User: Which surface does this minibinder cover on the metal dependent phosphohydrolase from Desulforamulus reducens?

Target: MNQMVLNRAIELIKPCPGLFDHAQDVARLVFNVAGTLGLDTSTLKTAALVHDVGKCTWPKELHIRYPLQPEDLKIIRTHPVIGEKILCDLWPDIPKKIRELVRWHHERPGGLGYPDQLHNPSIEVLVLASCDVFSAITSDRPYRVGTFPISEALMEVAKFAPPQIVAALADAVLKRCVNY

Starting binder: SKREERIEELIREHHASARIVFELFRIYNKTTSGLDKKKVYKAAQEEALIIIAILQEIIDLKNQ

Computed backbone of the complex, before any changes:
Amino acid sequence: MNQMVLNRAIELIKPCPGLFDHAQDVARLVFNVAGTLGLDTSTLKTAALVHDVGKCTWPKELHIRYPLQPEDLKIIRTHPVIGEKILCDLWPDIPKKIRELVRWHHERPGGLGYPDQLHNPSIEVLVLASCDVFSAITSDRPYRVGTFPISEALMEVAKFAPPQIVAALADAVLKRCVNY
Amino acid sequence: SKREERIEELIREHHASARIVFELFRIYNKTTSGLDKKKVYKAAQEEALIIIAILQEIIDLKNQ
């Protein structure tokens, strides 16, 4: 069953510092953004929860290292492919769209991402990528100094994301702020 | 309070600008001219930047 696979993937990421909190934050953001844009919220939420499962093979110190070394980038860039493989092993009937979202969540327009240098990543890929970037920039992390302004985080997303995604993400952030 | 009244005004402006972005994207999808598509996309980008500025002002006021 889908839930059993999801639970197994979550158990792989829980020991990694900050990774489960990050996955949950991204899942909440994509749920709202997808809803605003009329996209499949269940698919994007599931992909968000498991998108970083490939990091479960990292040395513990890599999860908290600052500043990153050039050699670290080689390891970091493998996690989408490794994550896809882990999920395919756990979930033989994994929906193609979830598998692709996990593999491609670091793709950027114009072939500027990895692992496949997709020139025109789908809107779902870009939604996941945008929420992932926003969450990474704005979350509390070990060794983080100061807070990153929300506008600067959204401006980083705006460098690659289409404007309707930026607007939907800003709306998701607004809902978070108003309700508190 | 005046601060809360300003925040509610900014929320309305945020939603108004968001509706503009979504309508511009609807137009973008229906537009067949490459030059016209570029103009509409750029207008949507500019409006998205306004949304970001409004949102930051709301957050700043809430943190006072």
């Amino acid at each position: 069953m889908n839930q059993m696979v999801l639970n197994r993937a979550i158990e792989l990421i829980k020991p990694c510092p900050g990774l489960f909190d990050h996955a949950q934050d991204v899942a909440r953001l994509v749920f709202n953004v997808a809803g605003t844009l009329g996209l499949d919220t269940s698919t994007l939420k599931t992909a968000a929860l498991v998108h970083d499962v490939g990091k479960c093979t990292w040395p513990k110190e890599l999860h908290i290292r600052y500043p990153l070394q050039p050699e670290d980038l080689k390891i970091i860039r493998t996690h989408p492919v490794i994550g896809e493989k882990i999920l395919c092993d756990l979930w033989p009937d994994i929906p193609k769209k979830i598998r692709e979202l996990v593999r491609w969540h670091h793709e950027r327009p114009g072939g500027l991402g990895y692992p496949d240098q997709l020139h025109n990543p789908s809107i779902e890929v870009l939604v996941l990528a945008s929420c992932d970037v926003f969450s990474a920039i704005t979350s509390d992390r070990p060794y983080r100094v100061g807070t990153f302004p929300i506008s600067e985080a959204l401006m980083e997303v705006a460098k690659f994301a289409p404007p309707q995604i930026v607007a939907a993400l800003a709306d998701a952030v607004l809902k978070r702020c108003v309700n508190y | 309070s005046k601060r809360e009244e300003r925040i509610e005004e900014l929320i309305r402006e945020h939603h108004a600008s968001a509706r503009i972005v979504f309508e511009l994207f609807r137009i973008y999808n229906k537009t067949t001219s490459g030059l016209d598509k570029k103009k509409v996309y750029k207008a949507a980008q500019e409006e998205a930047l306004i949304i970001i500025a409004i949102l930051q002002e709301i957050i700043d006021l809430k943190n006072q």

Reply: It covers a mostly helical, largely nonpolar patch running from target I150 to V178, with T36 alongside. The binder's first helix lies over target Q164, A167 and D171, its second reaches I150, S151 and V166, and both meet P163 and L174. All structures and binding outcomes here are computed predictions, not measurements.

User: What happens with the binder swaps F22Y and I52K?

Reply: F22, in the first helix, touches target T36, Q164, A167 and A168, while I52, in the second, meets S151, L154 and V166. This mutant is predicted to bind far more weakly, and no reliable bound arrangement emerges. Burying lysine's charge against nonpolar side chains is a plausible cause, though the pair does not isolate it.

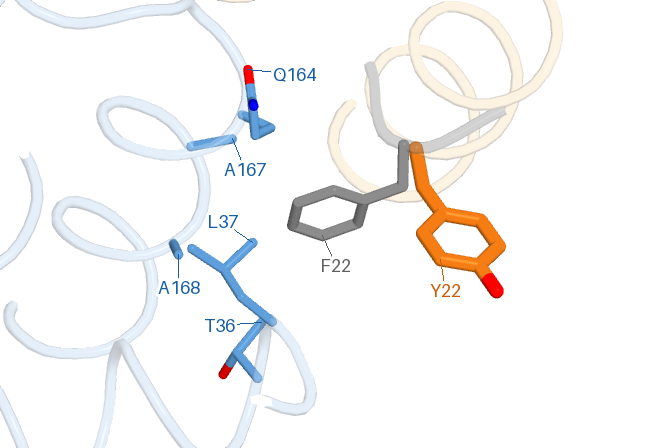
F22Y is overlaid on the starting pose near target T36, Q164 and A168, with the old side chain gray, the new one orange and target residues blue. Throughout, dashed lines are the polar contacts of just the one model drawn; the text goes by what most predictions agree on, which may be fewer bonds.

User: What about V21M with Y41M?

Reply: Both residues rest on target P163, from different helices, and V21 also touches A167. Predicted binding is reduced. Both methionines still reach P163, but M21 trades A167 for Q164, and contacts shift elsewhere. Flexible chains may fit around the rigid proline less well.

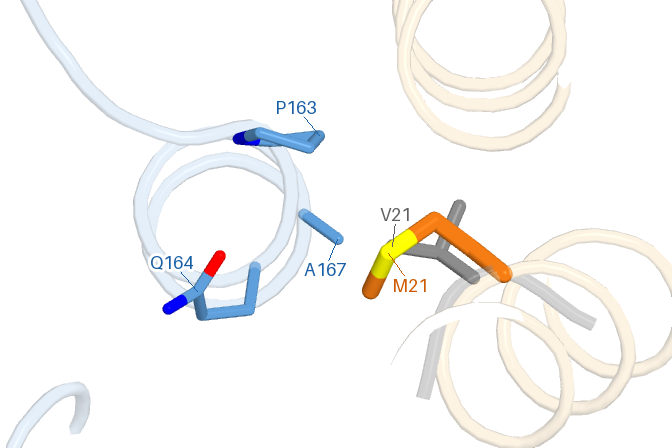
V21M is shown with target P163, Q164 and A167.

User: And F22Y together with I59F?

Reply: F22 lies by target T36 and A168, and I59, late in the second helix, touches I150 and C177. The pair is predicted to be neutral, so the starting design remains the parent sequence. Y22 hydrogen bonds to the backbone of target A168, and F59 also reaches F148 and V173, without net benefit. Tyrosine appears tolerated, which points to I52K as the earlier problem.

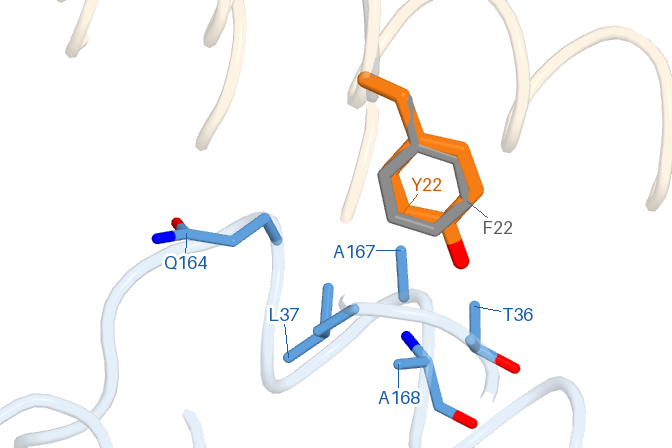
F22Y appears beside target T36, Q164, A167 and A168.

User: How do H14F and I51T fare?

Reply: H14, in the first helix, lies against target A170, D171 and L174, and I51, in the second, touches A167. The mutant is predicted to bind more tightly and becomes the parent sequence. F14 keeps the same neighbors, while T51 only grazes A170. A less polar side chain at 14 may suit the target's alanine and leucine, but either swap could be responsible.

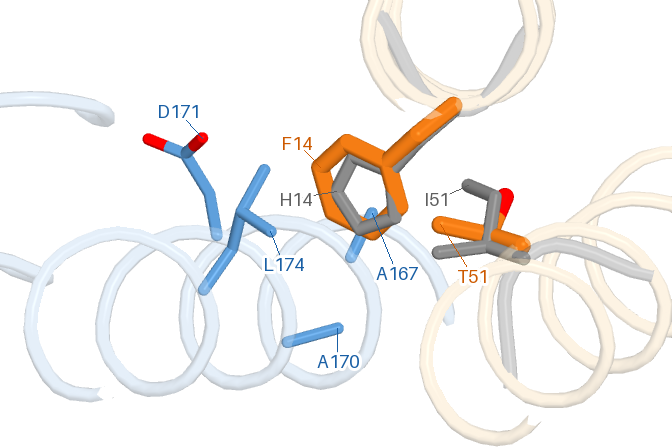
H14F and I51T are drawn with target A167, A170, D171 and L174.

User: What do V21L and F25Q do?

Reply: V21 sits on target P163 and A167, and F25, a helical turn along, covers P163 and Q164. Predicted binding is sharply reduced. L21 keeps its partners, but Q25 touches only Q164, binder F22 loses target T36 and A168, and binder Q45 leaves P163. As with methionine, extra bulk at 21 may displace the helix, although Q25 could contribute.

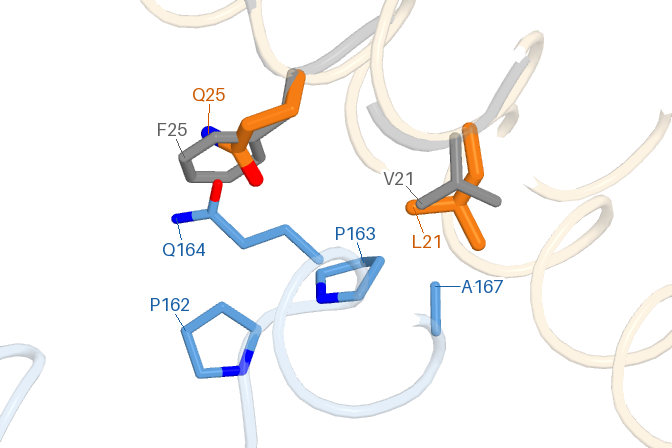
V21L and F25Q are shown near target P163, Q164 and A167.

User: And Y41W with I59H?

Reply: Y41 contacts target P163, and I59 contacts I150 and C177. Together the swaps are predicted to be deleterious. W41 adds target P162, but binder F25 and A48 come away from P163, while H59 keeps isoleucine's partners. The larger ring may crowd the proline, or histidine may be too polar for its site.

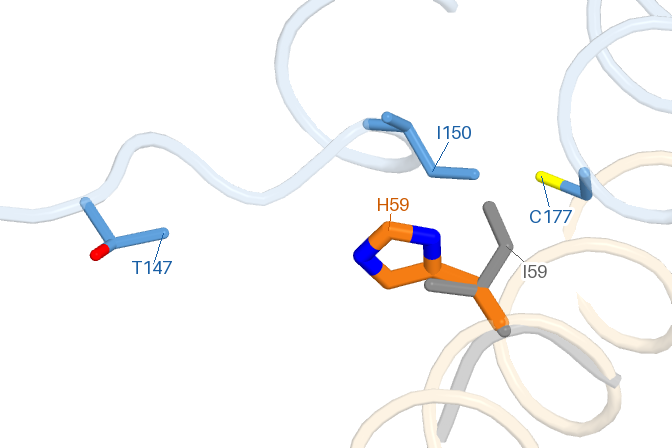
I59H is pictured with target T147, I150 and C177.

User: What does F22A do alone?

Reply: It removes the ring spanning target T36, Q164, A167 and A168. The mutant is predicted to bind more weakly. A22 has no lasting contact with the target, so alanine may simply offer too little at this position.

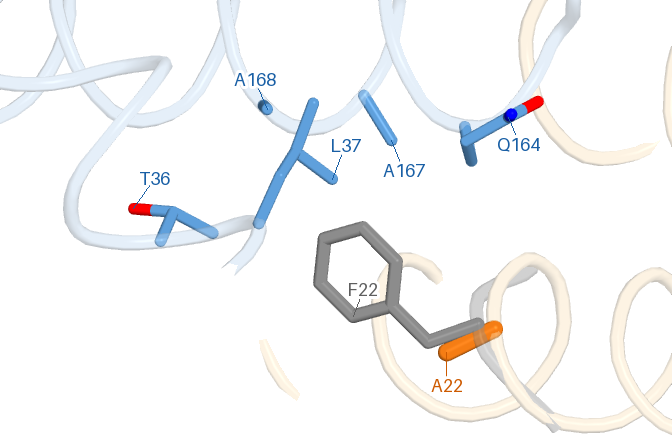
F22A is shown facing target T36, Q164, A167 and A168.

User: How about F14W?

Reply: F14 rests on target A170, D171 and L174. Predicted binding is reduced with tryptophan. It touches the same residues, but binder I11 loses target L174 and binder F22 loses T36, suggesting that the bigger ring nudges the first helix out of place.

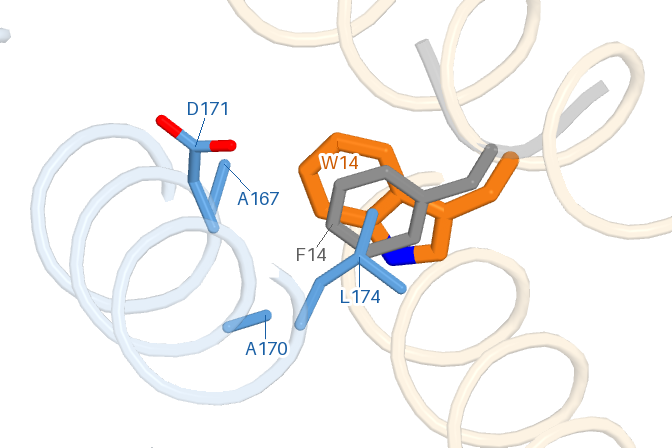
F14W appears with target A170, D171 and L174.

User: And F25N?

Reply: F25 leans on target P163 and Q164. This swap is predicted to be beneficial and joins the parent sequence. N25 gives up the proline but stays against Q164 and hydrogen bonds to it. A short amide probably complements that polar residue better than a ring does, whereas the longer glutamine formed no such bond alongside V21L.

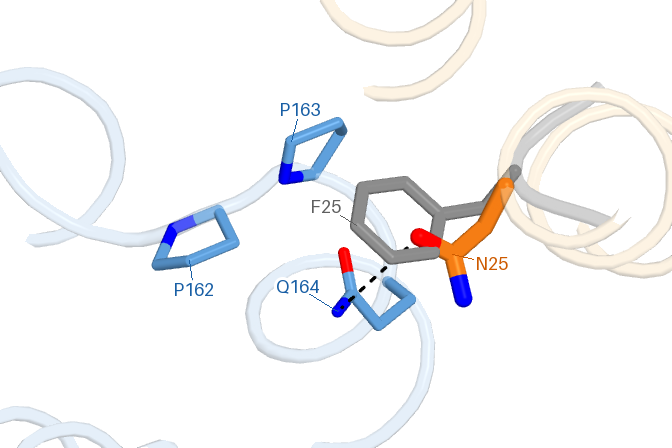
F25N is drawn beside target P162, P163 and Q164.

User: What comes of I20K and L35K?

Reply: Neither I20, in the first helix, nor L35, in the second, consistently touches the target. Predicted binding is improved, and both swaps are carried forward. The lysines also stay off the target, and binder H15 loses a hydrogen bond to target D171, so contacts do not explain the gain. Charged side chains may suit the binder's own surface better.

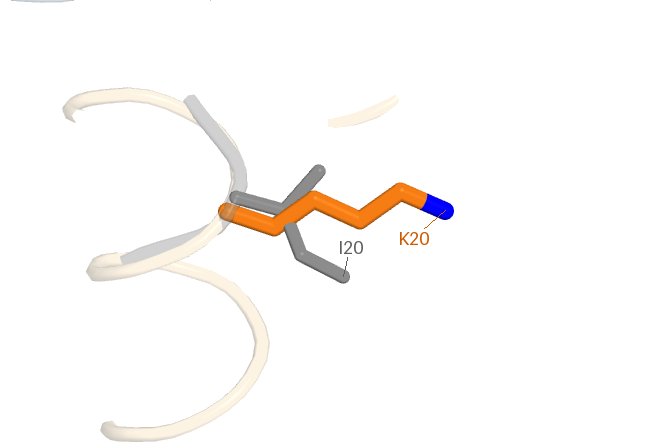
I20K is shown with no target residue close enough to draw.

User: What about F22N?

Reply: F22 still meets target T36, Q164, A167 and A168. Predicted binding is essentially unchanged, and phenylalanine stays. N22 only brushes Q164, so the ring appears dispensable in this parent sequence. The contacts do not show why asparagine is tolerated when alanine is not, and the swaps adopted in between may matter.

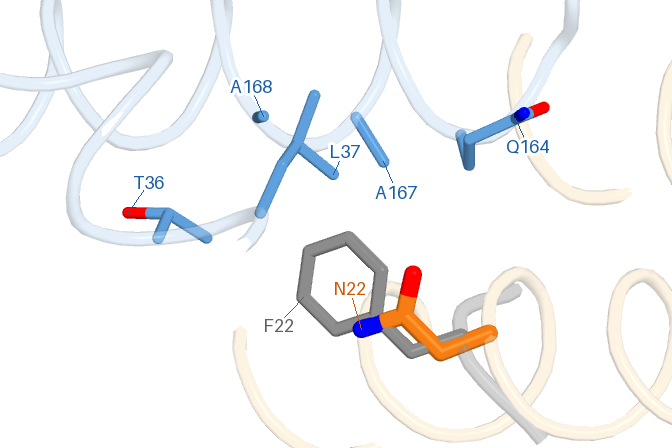
F22N is pictured near target T36, Q164, A167 and A168.

User: And F14V with I59M?

Reply: F14 covers target A170, D171 and L174, and I59 sits against I150 and C177. The combination is predicted to be neutral and is not kept. V14 scarcely reaches L174, and M59 retains isoleucine's partners. Binder H15 now touches L174 and hydrogen bonds to D171, perhaps compensating for its smaller neighbor.

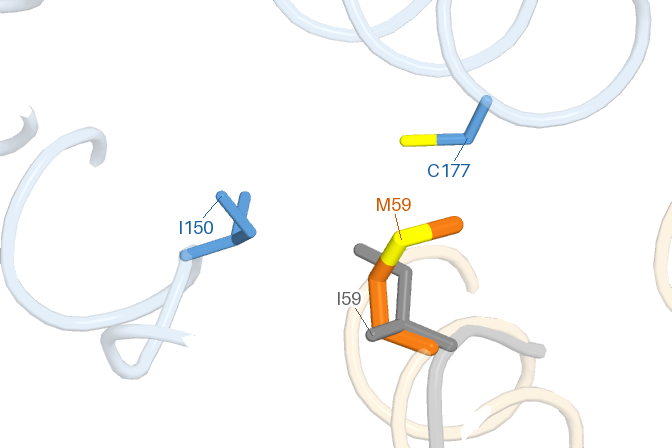
I59M is shown with target I150 and C177.

User: How do F14L and F22Y compare with the parent sequence?

Reply: They replace the rings lying by target A170, D171 and L174 and by T36, Q164, A167 and A168. The mutant is predicted to bind about as tightly, so the parent sequence stands. L14 touches only L174, while Y22 adds target L37 and a hydrogen bond to the A168 backbone, and binder H15 bonds to D171. Gains and losses may cancel.

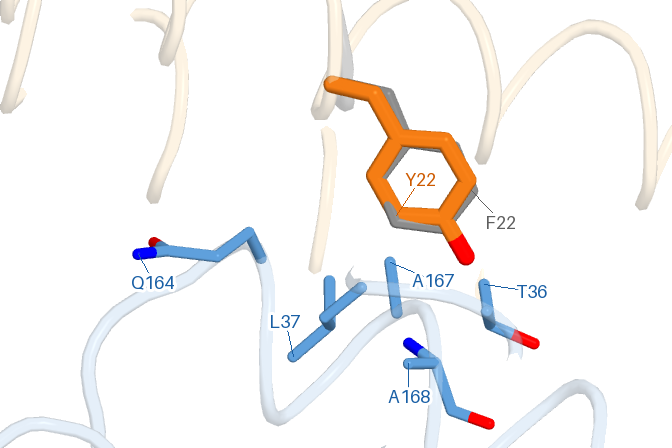
F22Y appears among target T36, L37, Q164, A167 and A168.

User: What does I58L do?

Reply: I58, near the end of the second helix, touches target L174. Predicted binding is about the same, and isoleucine is retained. L58 lightly contacts L174 and V178, and binder I11 picks up target Y180. This position may be peripheral enough to accept either shape.

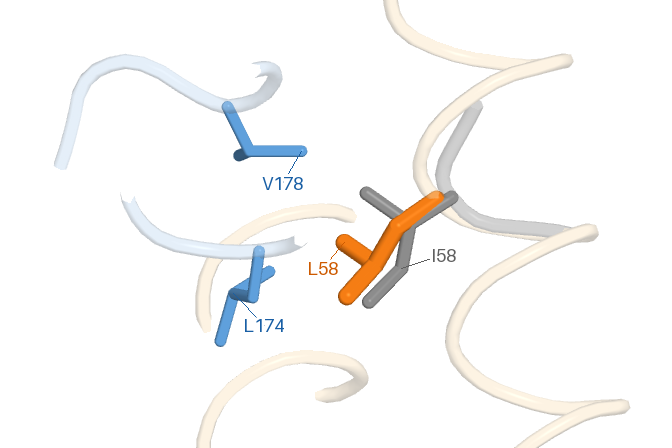
I58L is drawn next to target L174 and V178.

User: And L55F with Q56E?

Reply: In the second helix, L55 nestles against target A170, V173 and L174, while Q56 hydrogen bonds to S151 and to the backbone of I150 and S151. The pair is predicted to be neutral and is not adopted. F55 leaves A170 and gains I150 and L154, and E56 touches T147 and S151 without the hydrogen bonds. Broader nonpolar contact may offset their loss.

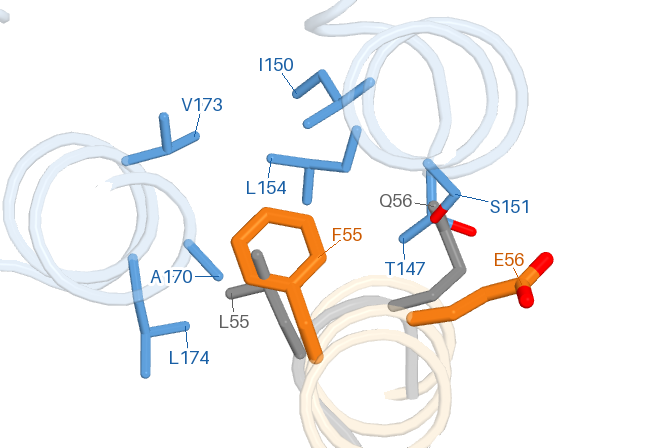
L55F and Q56E are shown with target T147, I150, S151, L154, V173 and L174.

User: Which design is best overall?

Reply: The one carrying H14F, I20K, F25N, L35K and I51T, which is predicted to bind far more tightly than the start, with a confidently modelled interface.

Final binder: SKREERIEELIREFHASARKVFELNRIYNKTTSGKDKKKVYKAAQEEALITIAILQEIIDLKNQ

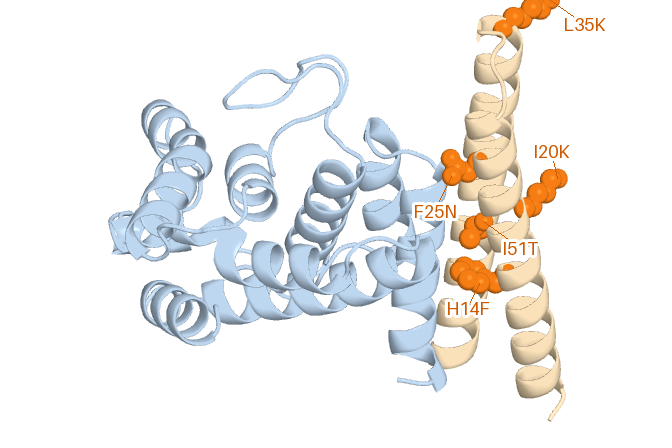
The final complex shows the target in pale blue and the binder in pale orange, with changed side chains as orange spheres.

User: What does this target want from a binder?

Reply: The predictions favor a nonpolar face with a polar edge. Binder A48, I52, L55 and I59 cover the strip formed by target I150, L154, V166 and V173, while V21 and Y41 flank target P163. At the edge, asparagine at 25 pairs with target Q164, the only gain traced to a single swap. Binder Q56 bonds to target S151, though it is replaceable alongside L55F.

They also favor a moderately sized nonpolar residue at 14, threonine at 51, and lysines away from the interface at 20 and 35, all on the evidence of paired swaps. Position 22 accepts phenylalanine, tyrosine or asparagine, and 59 appears to accept several nonpolar shapes.

The predictions disfavor tryptophan at 14 and alanine at 22. Less certainly, since these swaps come in pairs, they argue against a charge at 52, anything larger than valine at 21, glutamine at 25, methionine or tryptophan at 41, and histidine at 59.